# Tuning a minibinder against a Trichinella globin-domain protein

The target is a globin family profile domain-containing protein from Trichinella.

Target sequence: MFSCWRKKRNILQSESPITGRLLVMTNKQYKLLKKSWLALSSCHKAMEAVIYNVEDSEGEWFHALGLTSPHESDQFKQTLTSLGRMYAFFLDYCIMMVFKKPQRVADVCEYVGALHAWKKNILFDARLLLLLKNATIRYFVQLSSKKKKDFCFRVWCIFLNFIFSEVRFFKFIYSSQHNN

Starting minibinder: MTHFLKLIESNEKAIEKNELRSSDIIIMYEFLKVVYPLIDDEEDKKELKKLLKKMKPIVKEIIKESK

Nothing here is measured in a lab: every structure and every effect on binding is a computed prediction.

## 1. D24->T

Compared with the starting sequence, the binder carrying D24->T shows a predicted loss of affinity. D24, in the binder's second helix, rests against the target's S82 and hydrogen bonds to it. With threonine there, the binder has no reliable modelled placement on the target. Threonine is uncharged and branches close to the backbone, so it may be a poor stand-in for the carboxylate. The parent sequence stays.

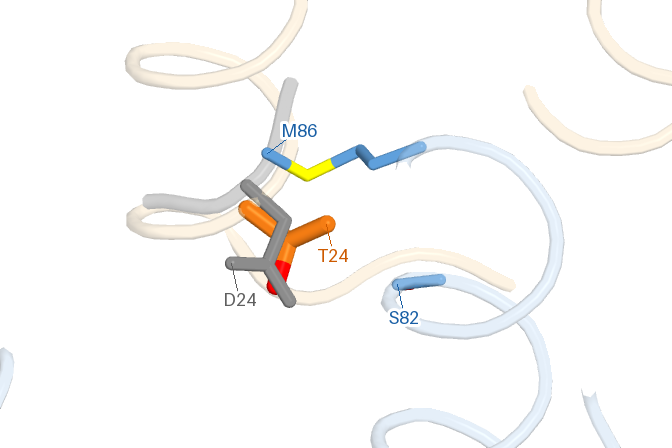
D24->T near the target's S82 and M86, with the old side chain in gray, the new one in orange and target residues in blue. These views use one predicted model apiece and draw its polar contacts as dashes; the text counts only contacts that most of the models share.

## 2. R21->V

With R21->V in place, the binder plausibly binds worse, according to the prediction. R21 sits in the loop between the binder's first two helices and leans on the target's Q78. Valine has neither arginine's reach nor its hydrogen-bonding groups, which could explain the result, though the mutant's position is too uncertain to tell. R21 is kept.

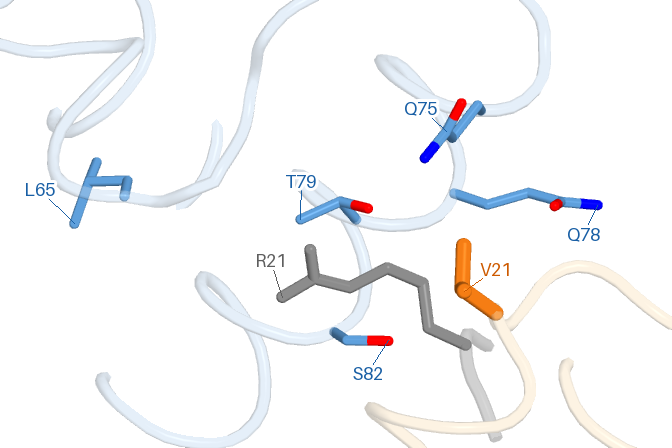
R21->V beside the target's L65, Q75, Q78, T79 and S82.

## 3. F4->K + L7->Y

Set F4->K + L7->Y against the parent sequence, and the predicted advantage goes to the parent. Both positions lie in the binder's first helix. F4 touches the target's F89, while L7 nestles among C43, H44, A88 and F89.

The mutant cannot be placed with confidence. Lysine brings a charge to a greasy contact and tyrosine may crowd the space that leucine fills, so either could be responsible. Neither is carried forward.

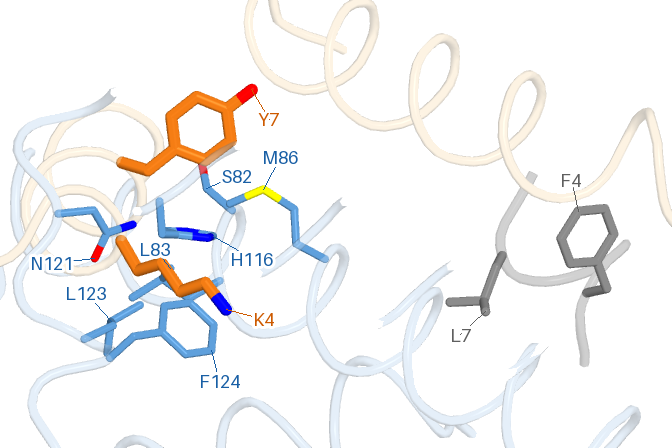
F4->K + L7->Y laid onto the parent's pose, with the target's S82, L83, M86, H116, N121, L123 and F124 drawn.

## 4. H3->F

Adding H3->F is expected to make binding weaker. Near the start of the first helix, H3 hydrogen bonds to the backbone of the target's W37 and L40 and lies against its W37, L38 and C43. Phenylalanine keeps a flat ring but has no nitrogen to make those bonds, and no dependable complex emerges. This suggests that the site needs polarity as well as shape. Histidine stays.

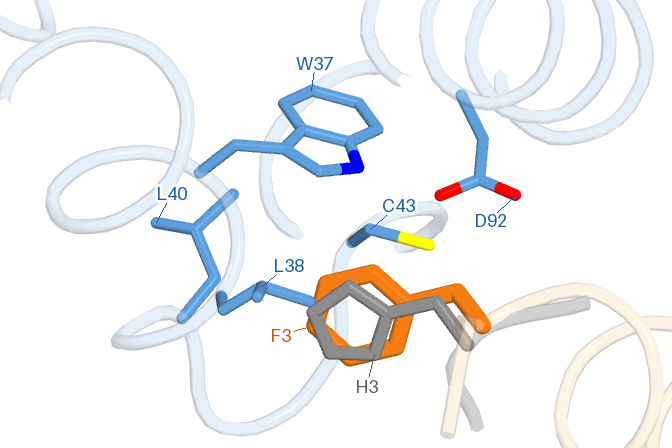
H3->F among the target's W37, L38, L40, C43 and D92.

## 5. E19->I + F31->A

Once E19->I + F31->A are in the sequence, predicted affinity is lower. The binder's loop residue E19 only grazes the target's Q78, T81 and R85. F31, in the second helix, presses against the target's F90, V108 and Y111, with a backbone hydrogen bond to Y111.

The mutant has no trustworthy binding position. Removing a large ring from a hydrophobic patch is the likelier cause, but the substitutions are not tested separately. Both are dropped.

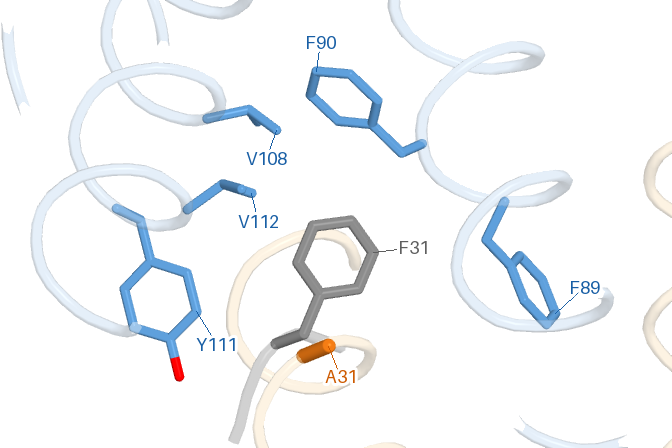
F31->A facing the target's F89, F90, V108, Y111 and V112.

## 6. I27->Y + V34->E

As far as predicted binding goes, I27->Y + V34->E is beneficial. Both are in the second helix. I27 only brushes the target's M86, Y111 and L115, whereas the longer tyrosine reaches K119. V34 touches the target's Y111, and glutamate keeps that contact while also meeting W5 and forming a salt bridge with R6.

An aromatic ring suits the hydrocarbon stem of a lysine, and an acid suits an arginine, so both substitutions may contribute. The pair becomes part of the parent sequence.

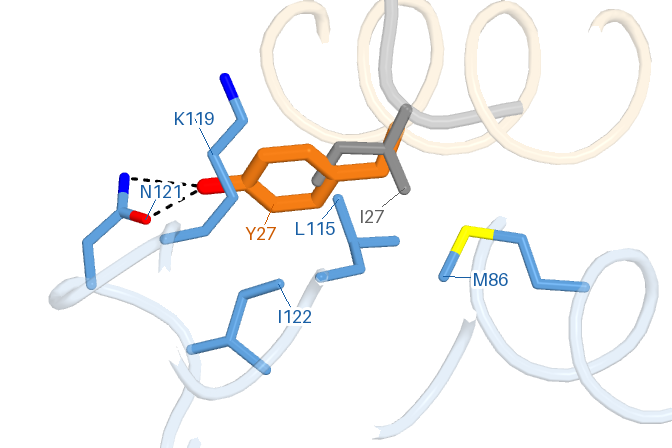
I27->Y near the target's M86, L115, K119, N121 and I122.

## 7. L38->D

Compared with the parent sequence, the binder carrying L38->D shows a large gain in predicted affinity. The binder's L38, at the end of the second helix, lies against the target's Y93 and makes a backbone hydrogen bond to R104. Aspartate touches both residues, adding a hydrogen bond to Y93 and a salt bridge with R104, and it makes a backbone hydrogen bond to K101.

Nearby, the binder's E30 now contacts and hydrogen bonds to the target's Y111, and E34 gains a backbone hydrogen bond to R104. A tyrosine hydroxyl and a positive charge seem better served by a carboxylate than by leucine. This mutant is the new parent.

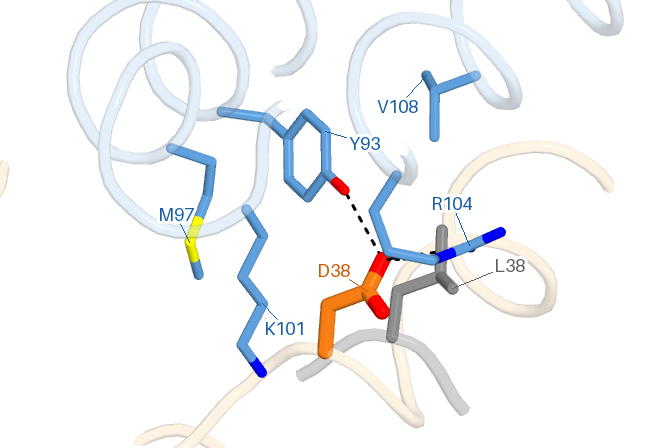
L38->D among the target's Y93, M97, K101, R104 and V108.

## 8. Y27->K

With Y27->K in place, the modelled binder plausibly binds much worse. Y27 now rests on the target's L115 and K119, while lysine makes only glancing contact with M86, Y111 and K119. Losing the ring and putting a positive charge near K119 could both hurt.

Farther away, the binder's R21 loses hydrogen bonds to the target's L65 backbone and T79, and A14 leaves R85. New bonds from the binder's H3 to the L40 backbone and from N11 to R85 apparently do not compensate. Tyrosine is retained.

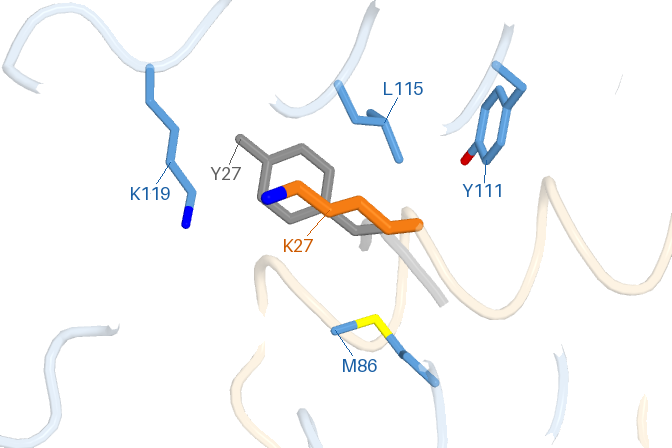
Y27->K near the target's M86, Y111, L115 and K119.

## 9. S10->T + R21->W

Between S10->T + R21->W and the parent sequence, the computed advantage lies heavily with the parent. In the first helix, S10 hydrogen bonds to the target's H44 and R85. Threonine still touches H44 but makes neither bond.

In the loop, R21 hydrogen bonds to the target's T79 and L65 backbone, with a backbone bond to S82. Tryptophan keeps the T79 bond and settles against Q75 and Q78, but gives up the others. The binder's N18 also loses its backbone bond to Q78, although H3 and K6 gain bonds to the target's backbone. The disturbed polar network may explain the drop, but the blame cannot be divided. Both substitutions are discarded.

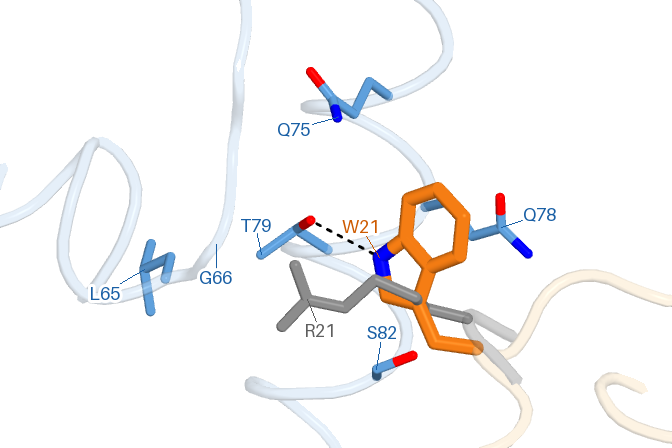
R21->W beside the target's L65, G66, Q75, Q78, T79 and S82.

## 10. Y27->F + E34->A

Adding Y27->F + E34->A is predicted to make binding far weaker. Phenylalanine at binder position 27 keeps the target's L115 and picks up M86, but no longer meets K119. Alanine at 34 keeps the backbone hydrogen bond to the target's R104, while losing glutamate's salt bridge to that residue and its contact with Y111. The binder's V35 also comes away from V108.

The missing salt bridge is a reasonable suspect, though the tyrosine hydroxyl may matter too. The parent is unchanged.

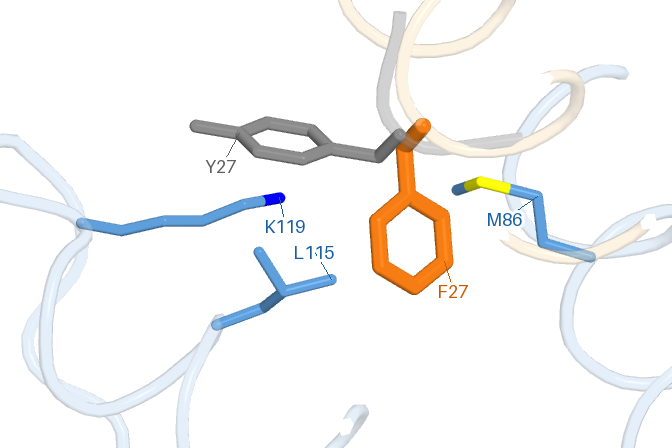
Y27->F near the target's M86, L115 and K119.

## 11. H3->I

Once H3->I is in the sequence, expected affinity is much lower. In this parent, H3 hydrogen bonds to the backbone of the target's W37 and touches its W37, L38, L40 and C43. Isoleucine leaves the binder without a credible placement. Like phenylalanine, it offers only a hydrophobic surface, which strengthens the inference that this side chain needs to hydrogen bond. H3 remains.

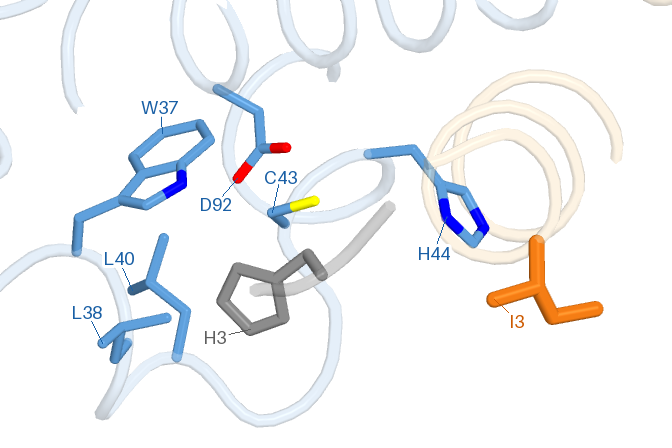
H3->I laid onto the parent's pose, with the target's W37, L38, L40, C43, H44 and D92 drawn.

## 12. N11->S

For modelled binding, N11->S is beneficial. N11, in the first helix, sits against the target's F89. The smaller serine preserves that contact and adds a hydrogen bond to R85, so a compact hydroxyl seems to suit this spot between a ring and a charge.

The rest of the interface shifts too. The binder's H3 gains a bond to the target's L40 backbone, and I26 and Y27 meet the target's F2. Meanwhile, S10 loses its bond to H44, R21 loses its bond to T79, and A14 leaves R85. With so many exchanges, the gain cannot be pinned on the new serine bond alone. S11 joins the parent sequence.

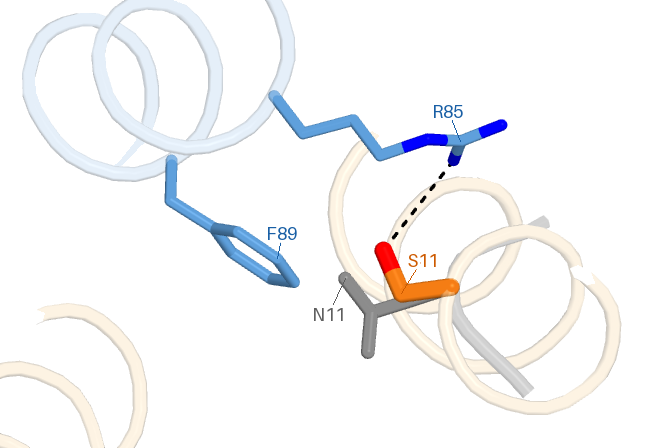
N11->S next to the target's R85 and F89.

## 13. D38->I

Compared with the parent sequence, the binder carrying D38->I shows a large predicted loss of affinity. Isoleucine touches the target's Y93 and V108 and makes backbone hydrogen bonds to Y93 and R104, but it cannot replace aspartate's side-chain bond to Y93 or salt bridge with R104.

The binder's I26 and Y27 also lose the target's F2, and Y27 loses L115. Gains elsewhere, including a salt bridge from the binder's D40 to R104, appear insufficient. Aspartate has now outperformed both leucine and isoleucine, which points to a preference for its charge and polarity. D38 stays.

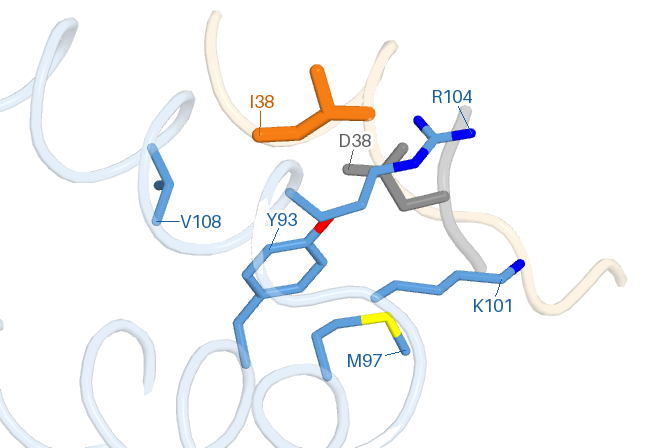
D38->I among the target's Y93, M97, K101, R104 and V108.

## 14. H3->N

With H3->N in place, the prediction is that the binder plausibly binds about the same. Asparagine keeps the hydrogen bond to the target's W37 backbone and the contact with C43. It gives up the bond to L40 and the close fit against the target's W37 and L38. Elsewhere, the binder's D38 gains contact with the target's M97.

Given the phenylalanine and isoleucine results, bonding to the W37 backbone appears to matter more than bulk. With no clear gain, the parent keeps histidine.

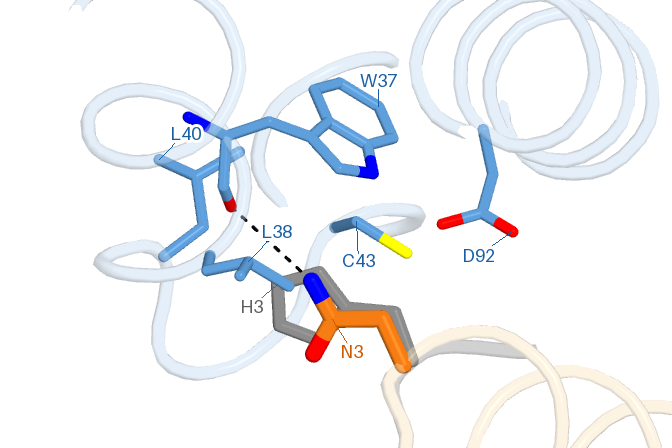
H3->N among the target's W37, L38, L40, C43 and D92.

## 15. F4->Y

Set F4->Y against the parent sequence, and the parent has a large predicted advantage. Either ring at this first-helix position touches the target's F89. The losses are distant: the binder's R21 no longer bonds to the target's L65 backbone, and Y27 leaves F2. The added hydroxyl may be awkward here, but the local contacts do not explain so large a drop. F4 is kept.

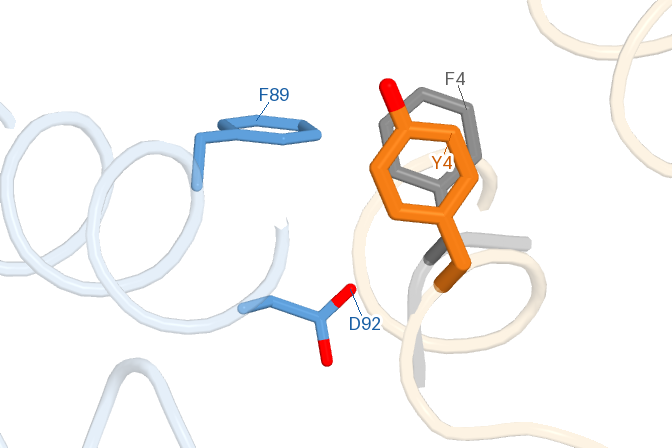
F4->Y near the target's F89 and D92.

## The resulting design

The best design is mutant 12, which carries N11->S + I27->Y + V34->E + L38->D. It is predicted to bind far better than the starting sequence, with a confidently modelled interface.

Final sequence: MTHFLKLIESSEKAIEKNELRSSDIIYMYEFLKEVYPDIDDEEDKKELKKLLKKMKPIVKEIIKESK

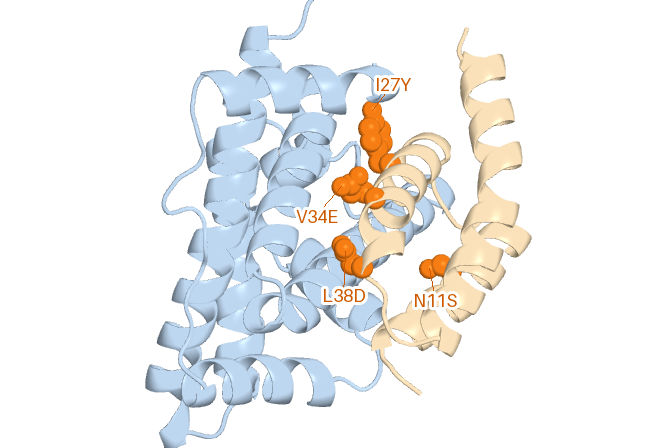
The whole final complex, with the target in pale blue, the binder in pale orange and the side chains that differ from the start as orange spheres.

## What this target wants from a binder

The predictions favor a hydrophobic center with well-matched polar edges. The binder's F4, L7, I8, F31 and L32 surround the target's F89, and F31 extends to F90, Y93, V108 and V112. Binder position 27 does best with tyrosine, which lies against the target's F2, L115 and K119.

At the end of the second helix, they favor acids. The clearest case is the binder's D38, which engages the target's Y93 and R104. E34 bridges to the target's R6 and R104, although it is only ever changed alongside position 27.

In the first helix, position 3 favors histidine or asparagine for bonding to the target's W37 backbone, and position 11 favors serine facing R85. Around the loop, the binder's R21 and D24 are worth keeping against the target's L65, T79 and S82.

The predictions argue against purely hydrophobic side chains at binder positions 3 and 38, lysine at 27, valine at 21 and threonine at 24. They also give reason to leave the hydrophobic center alone, since even the added hydroxyl of F4->Y carries a large predicted cost.